# Fitting a minibinder to a DUF4242 protein

The site on this target, a DUF4242 domain-containing protein from Rhodobacterales, posed a mixed chemical problem. Aromatic rings lay among small polar side chains on its strands and loops, with acidic residues nearby. A binder had to cover the nonpolar surface without leaving polar groups deprived of both water and partners.

Target sequence: MKHFIATHTCFSEEARRAFIENTKALTHKEMIEGTQTAKAKMVAHWMGKDEFFFCHWLAESEEAIHEALEAQGLADIIVTNANEMVRFISASDLKDEPVGDPDDF

The starting design was a helical minibinder of 85 residues: SRRQQRQLLLVIGQLLIDTIRRRSAGDPFGARARQNADALEARVNALAGNLDPTDDELRAFTRFIIEQMRENQAYQRAKKARAAQ

A model of the two together, with the target as the first chain:
Amino acid sequence: MKHFIATHTCFSEEARRAFIENTKALTHKEMIEGTQTAKAKMVAHWMGKDEFFFCHWLAESEEAIHEALEAQGLADIIVTNANEMVRFISASDLKDEPVGDPDDF
Amino acid sequence: SRRQQRQLLLVIGQLLIDTIRRRSAGDPFGARARQNADALEARVNALAGNLDPTDDELRAFTRFIIEQMRENQAYQRAKKARAAQ
């Protein structure tokens, strides 16, 4: 599994409002578990008040992320660009390892 | 703020350029995608050189980014469909 940052947006402010209205009542568990497949797991979601929002994914490939979104009916609602991040460090999972050079991963 | 929005748009633009170029590299059907990446890079460089953009300029850049994200997603869907033949 590789780490990805996914950049998301809706096609318009009207679409963004509808998306928020349709999802705001979900629990955190429902949102996270509703996007998971065997090949792609959304592990964090960040949405501010501006147009773009972001997710952290663990996935086999960038295509697996798009497939997970398609499986949930989201690929026609939000547009997504995913980039692999080869060096990932989180305060919630500290390992006793060197930080490392991204070029070595 | 407009300064923060400018910085965010520059980052998003560069991430999208990187994706388009990686996915279209060596693809005989990818010439349009590579042209899109070049056009996007020109727009990103122009915004990077504009240290005090207006709200209208930022809004126009945002719409351009969204269109390029849509075109890239359509390109990737078509590429996947061709690979499944």
């Amino acid at each position: 599994m590789k780490h990805f940052i996914a950049t998301h947006t809706c096609f318009s402010e009207e679409a963004r409002r509808a998306f928020i209205e349709n999802t705001k009542a979900l629990t955190h568990k429902e949102m996270i578990e509703g996007t998971q497949t065997a090949k792609a797991k959304m592990v964090a979601h960040w949405m501010g008040k501006d147009e773009f929002f972001f997710c952290h994914w663990l996935a086999e490939s960038e295509e697996a992320i798009h497939e997970a979104l398609e499986a949930q009916g989201l690929a026609d609602i939000i547009v997504t660009n995913a980039n692999e991040m080869v060096r990932f460090i989180s305060a919630s999972d500290l390992k006793d390892e060197p930080v490392g050079d991204p070029d070595d991963f | 703020s407009r300064r923060q929005q400018r910085q965010l748009l520059l980052v998003i633009g560069q991430l999208l350029i990187d994706t388009i170029r990686r996915r279209s590299a060596g693809d005989p059907f990818g010439a349009r995608a590579r042209q899109n990446a070049d056009a996007l890079e020109a727009r990103v460089n122009a915004l990077a050189g504009n240290l005090d953009p207006t709200d209208d300029e930022l809004r126009a850049f945002t719409r351009f980014i969204i269109e390029q994200m849509r075109e890239n997603q359509a390109y990737q869907r078509a590429k996947k469909a061709r690979a499944a033949q």

All structures and outcomes described here were computed, and none came from a binding measurement. Each candidate made one substitution in the incumbent, the best design up to that point, and was compared with it.

## The strand surface and its border

The binder met the target through helices 1 and 3. The first candidate, Met69→His, altered a helix 3 residue that lay against the target's strand residues Thr7, Thr9, Val79 and Thr80. The predicted effect was negative, and methionine stayed.

His69 gave up those contacts and rested on the target's Phe52, while the binder's Leu9 and Thr62 lost their hold on that ring. A rigid, polar imidazole probably could not follow the strand surface as a flexible methionine did.

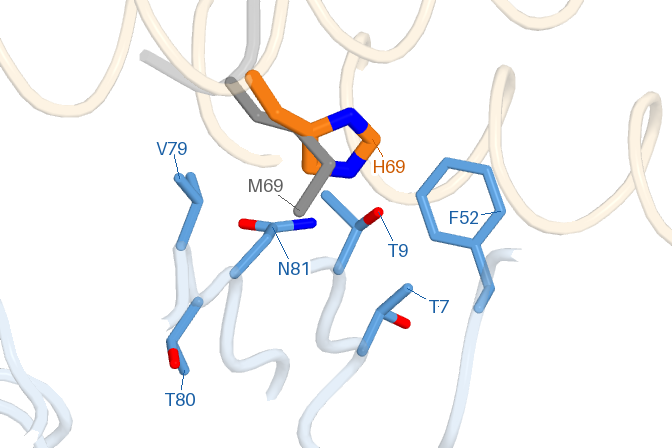
Met69→His, with the old side chain in gray, the new one in orange, and target residues Thr7, Thr9, Phe52, Val79, Thr80 and Asn81 in blue. The close-ups each come from a single predicted structure, whose polar contacts are dashed; the text goes by what most predictions agree on, which may be fewer bonds.

About a turn along helix 3, Asn72→Tyr replaced a residue that only grazed the target's Asn81. This substitution was predicted to impair binding and was dropped.

Tyr72 formed a hydrogen bond to the target's Glu62, but the binder's Leu9 came away from the target's Phe52. Accommodating the large ring may have cost more than the new bond returned.

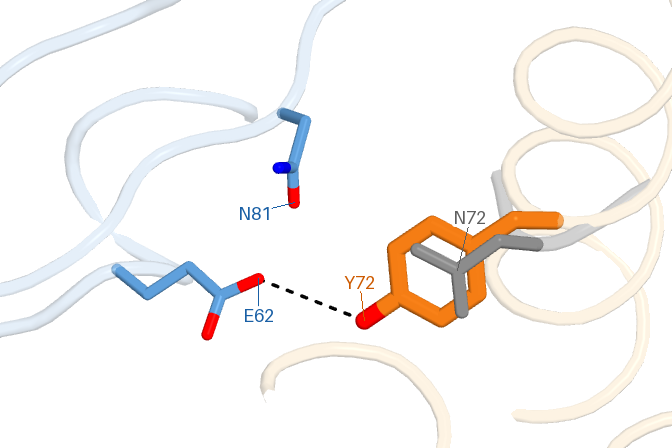
Asn72→Tyr, shown with target residues Glu62 and Asn81.

On helix 1, Arg23→Lys exchanged one positive side chain for another where the arginine had brushed the target's Glu62 and Glu63. Predicted binding was about the same, so the incumbent stood.

Lys23 made a salt bridge with Glu62, while the binder's Thr62 lost contact with the target's Glu51. Because the charge was unchanged, the general attraction to this acidic patch was probably similar with either residue.

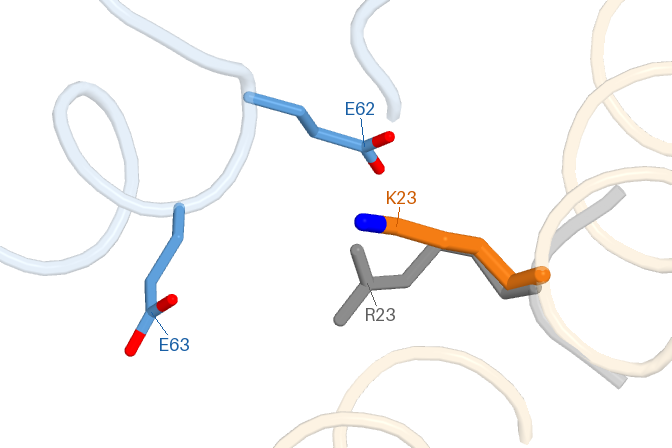
Arg23→Lys beside the target's Glu62 and Glu63.

## The aromatic patch and neighboring strands

Ile12→Tyr placed an aromatic residue on helix 1, where isoleucine had nestled against the target's Thr7, Phe52 and Phe54. The candidate had a negative predicted effect and was set aside.

Tyr12 still touched both phenylalanines but no longer reached Thr7, and the binder's Leu8 and Leu9 lost their contacts with the rings. The larger side chain seems to have occupied the patch at its neighbors' expense.

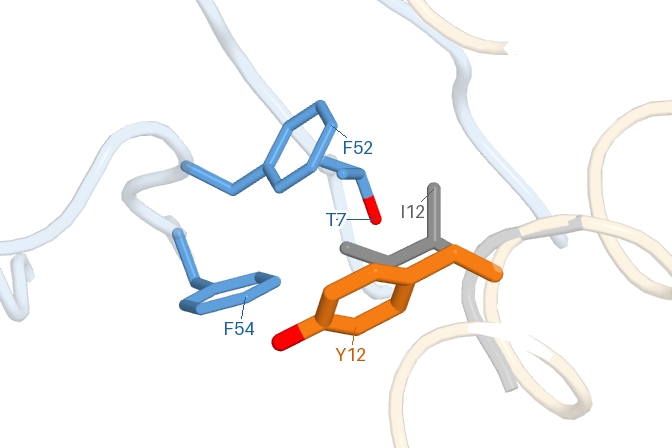
Ile12→Tyr, with the target's Thr7, Phe52 and Phe54.

With Asn72→Leu, the binder's small amide at the fringe of the target's Asn81 became a hydrocarbon of similar size. The predicted effect was neutral, and asparagine was retained.

Leu72 likewise only skimmed Asn81, suggesting that this position contributed little and tolerated a modest side chain better than a ring. The binder's Leu9 lost the target's Phe52 here too, so that loss alone was unlikely to explain the Tyr72 result.

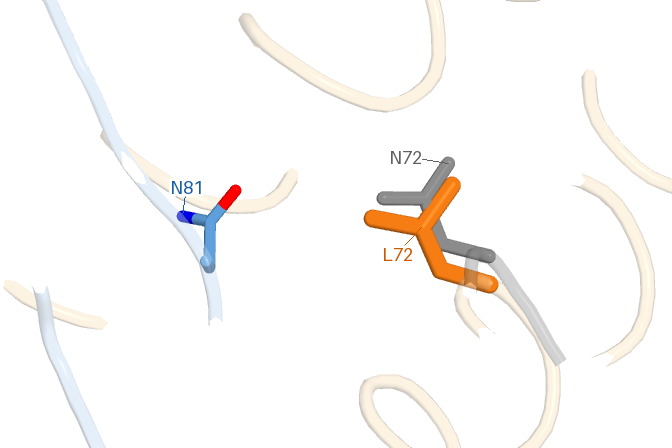
Asn72→Leu near target residue Asn81.

Thr62→Tyr enlarged a helix 3 residue that sat against Glu51 and Phe52 in a target loop. It was predicted to impair binding, leaving the incumbent in place.

Tyr62 kept the same partners, but contacts shifted along the helix. The binder's Ile66 left the target's Phe52, and its Met69 left the target's Thr9. Binder residue Gln73 traded a hydrogen bond to the target's Ala75 backbone for contact with the target's His66. Extra bulk may have changed how the whole helix was seated.

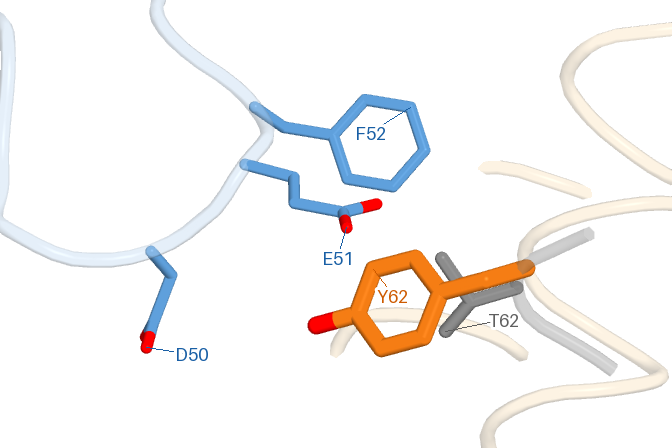
Thr62→Tyr at the target loop containing Asp50, Glu51 and Phe52.

Ile12→Asp put a short, charged side chain in place of the binder's isoleucine over target residues Thr7, Phe52 and Phe54. Here the predicted effect was negative, and isoleucine remained.

Asp12 made only glancing contact with those residues. A carboxylate is costly to remove from water and offers little surface for covering aromatic rings. Together with the tyrosine result, this suggested that position 12 needed both nonpolar character and moderate size.

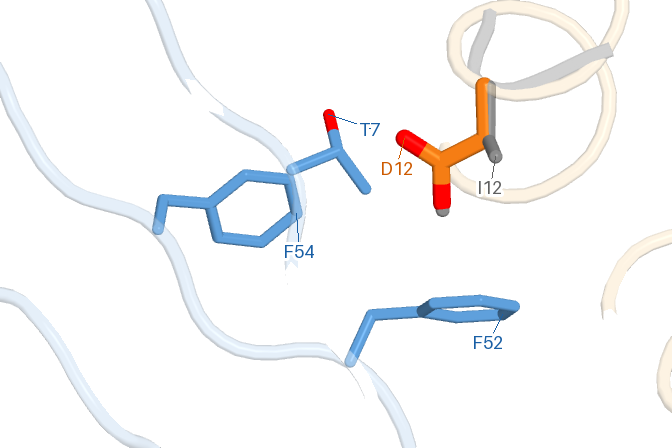
Ile12→Asp, shown with target residues Thr7, Phe52 and Phe54.

## Along helix 1

Near the binder's amino terminus, Gln5→Lys changed a residue that had no lasting contact with the target. The substitution was predicted to improve binding, and this candidate became the incumbent.

Lys5 lay against the target's Asp50 and formed salt bridges with both Asp50 and Glu51. The binder's Leu8 also reached Asp50, although its Thr62 lost Glu51. The likely benefit was a positive charge on a chain long enough to meet the acidic loop.

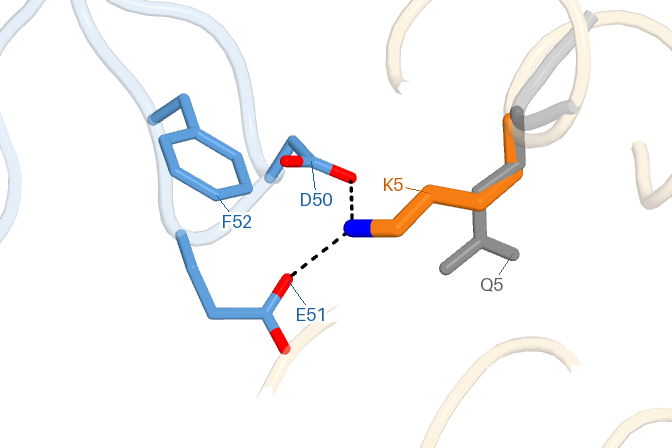
Gln5→Lys, with the target's Asp50, Glu51 and Phe52.

In the new incumbent, the binder's Arg23 formed a salt bridge with the target's Glu63, and Arg23→Asn made this residue shorter and uncharged. Little change in binding was predicted, so arginine was kept.

Asn23 hydrogen-bonded to the target's Glu62, and the binder's Thr62 regained the target's Glu51. Arginine, lysine and asparagine all served similarly here, perhaps because competition from water limited the value of any particular pairing.

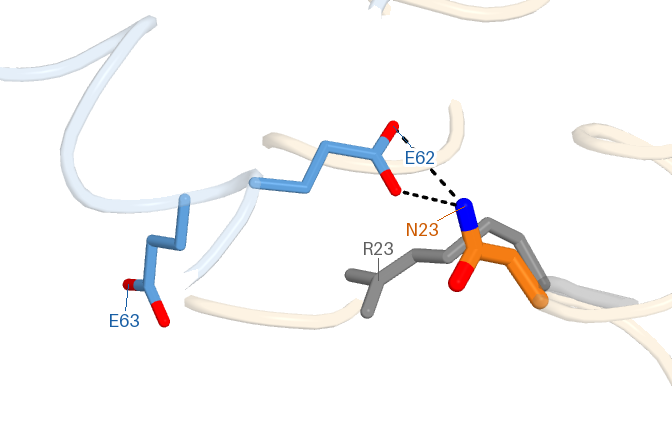
Arg23→Asn beside target residues Glu62 and Glu63.

Leu16→Phe exchanged one hydrophobic residue for another where helix 1 rested on the target's Asn81. The predicted effect was strongly negative, and the candidate was discarded.

Phe16 still touched Asn81, but the binder's Leu8, Leu9 and Met69 lost contact with the target's Asp50, Phe52 and Thr7, respectively. Losses on both helices suggested that the ring acted as a wedge in a space suited to leucine.

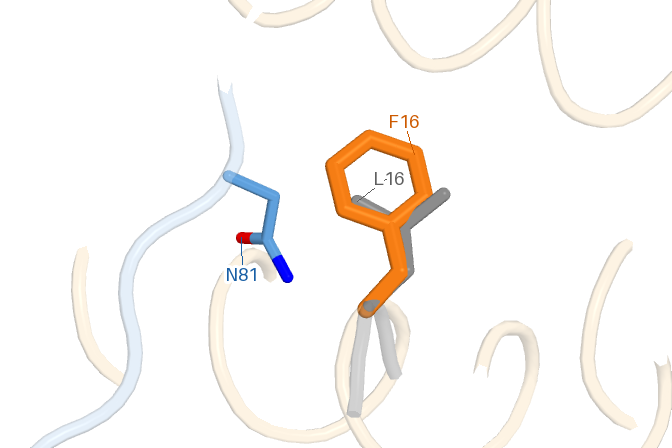
Leu16→Phe, shown with the target's Asn81.

Leu8→Ile moved the branch point of a binder side chain that touched the target's Asp50 and Phe54. This was predicted to impair binding, so leucine stayed.

Ile8 kept Phe54 but lost Asp50, and the binder's Lys5 no longer lay closely against that aspartate, though its salt bridges survived. Branching nearer the backbone probably made a poorer fit beside the loop. Even isomers can behave differently at an interface.

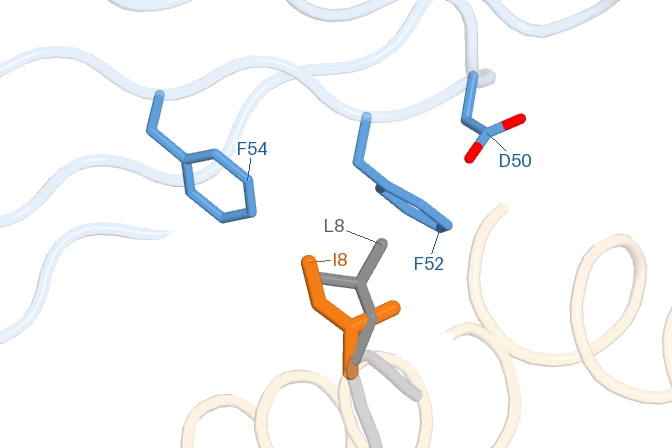
Leu8→Ile, with target residues Asp50, Phe52 and Phe54.

## The middle of helix 3

The binder's Ile66 sat on the target's Thr9 and Phe52, and Ile66→Tyr put a longer, aromatic side chain there. Its predicted effect was negative, and it was not carried forward.

Tyr66 kept Thr9 and reached the target's Cys10, Phe11 and Val79. However, it left Phe52, and the binder's Arg70 lost contact with Phe11. The tyrosine touched more of the target, but the interactions it displaced were apparently worth more.

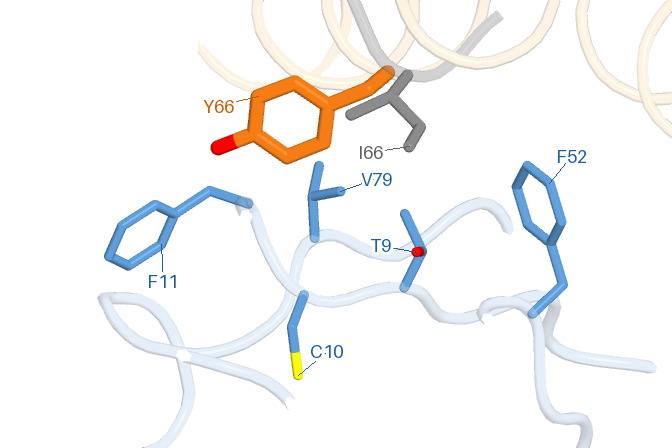
Ile66→Tyr among the target's Thr9, Cys10, Phe11, Phe52 and Val79.

Met69→Gln introduced an amide of similar length where the incumbent's methionine spanned the target's Thr7, Thr9, Phe52, Val79 and Thr80. The substitution was predicted to impair binding severely and was rejected.

Gln69 had only faint contact with the target, and new contacts from the binder's Thr62 and Ile66 to the target's Glu51 did not compensate. Since histidine had also fared poorly, the position probably depended on methionine's nonpolar character, with flexibility alone being insufficient.

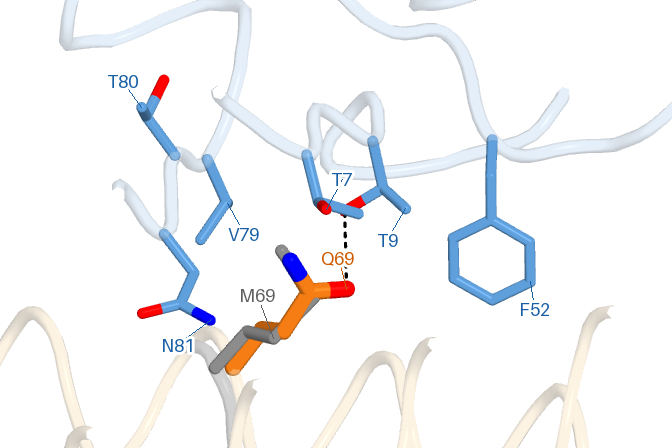
Met69→Gln, with target residues Thr7, Thr9, Phe52, Val79, Thr80 and Asn81.

## The rim of the interface

Gln7→Asn shortened a helix 1 residue that had no stable partner on the target. Predicted binding was essentially unchanged, and the incumbent kept its glutamine.

Asn7 found no partner either, although the binder's Leu8 slipped off the target's Asp50. Both amides presumably faced mostly water, where their length mattered little.

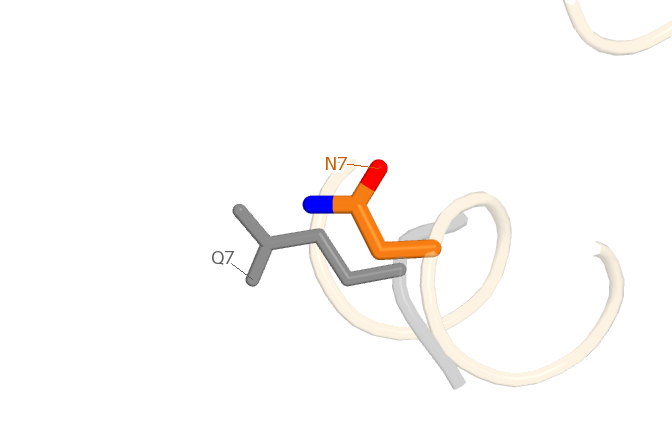
Gln7→Asn on the binder, with no target residue close enough to be drawn.

Toward the far end of helix 3, Gln76→Arg lengthened and charged a side chain that scarcely reached the target's Glu62. The predicted effect was positive, and Arg76 joined Lys5 in the incumbent.

The arginine lay against Glu63 and His66 on the target's helical surface and formed salt bridges with Glu63 and Glu70. Its reach and charge probably outweighed the loss of a hydrogen bond from the binder's Gln73 to the target's Thr80 backbone.

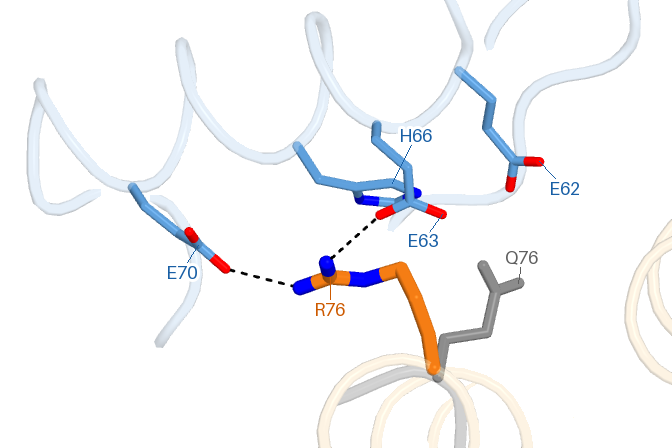
Gln76→Arg, shown with the target's Glu62, Glu63, His66 and Glu70.

Arg70→Lys kept the charge of a helix 3 residue that leaned on Phe11 in a target loop. This candidate was predicted to improve binding and became the incumbent.

Lys70 stayed against Phe11 and added a hydrogen bond to its backbone. Elsewhere, the binder's Met69 exchanged the target's Thr80 for Phe52, and its Leu8 lost the target's Asp50. Lysine's compact amino group may have suited the loop backbone better than the broad guanidinium did.

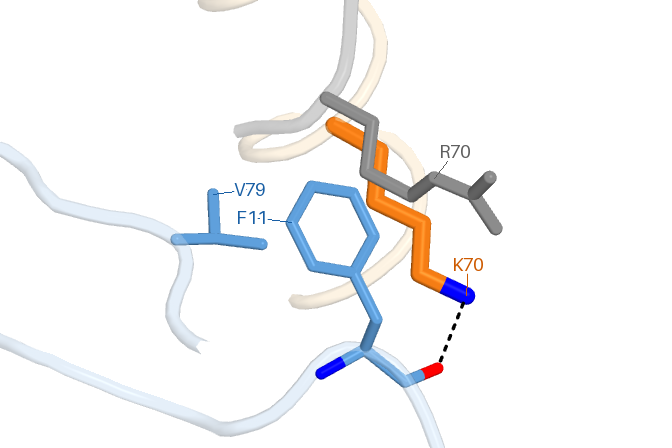
Arg70→Lys beside target residues Phe11 and Val79.

## The interface as a whole

The best design combined Gln5→Lys, Gln76→Arg and Arg70→Lys, and was predicted to bind far better than the starting design. Its interface was modelled with confidence.

Final sequence: SRRQKRQLLLVIGQLLIDTIRRRSAGDPFGARARQNADALEARVNALAGNLDPTDDELRAFTRFIIEQMKENQAYRRAKKARAAQ

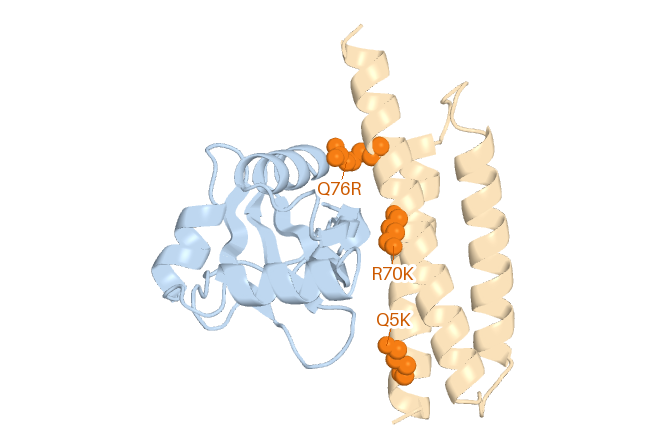
The final complex, with the target in pale blue, the binder in pale orange, and side chains that differ from the start as orange spheres.

The predictions favored a nonpolar center of moderately sized side chains. The binder's Leu8, Leu9, Ile12, Ile65 and Ile66 covered the patch formed by the target's Phe52 and Phe54, with a small Thr62 alongside. Binder residues Leu16 and Met69 rested on the strands and suffered the largest predicted losses when replaced. Hydrogen bonds from the binder's Thr19 and Leu15 backbone engaged the target's Asn81 and Asn83, though neither binder position was varied.

Around that center, the predictions favored positive side chains within reach of specific partners: lysine at binder position 5 for the target's Asp50 and Glu51, arginine at 76 for its Glu63 and Glu70, and lysine at 70 for its Phe11 backbone. The binder's Arg22, Arg77 and Lys80 supplied further salt bridges, while positions 7 and 23 were indifferent to the substitutions tried.

The predictions disfavored the aromatic replacements at binder positions 12, 16, 62, 66 and 72, polar or charged replacements at 12 and 69, and branching near the backbone at 8. In these models, the target was best served by a snug, largely aliphatic center bordered by well-placed positive charges.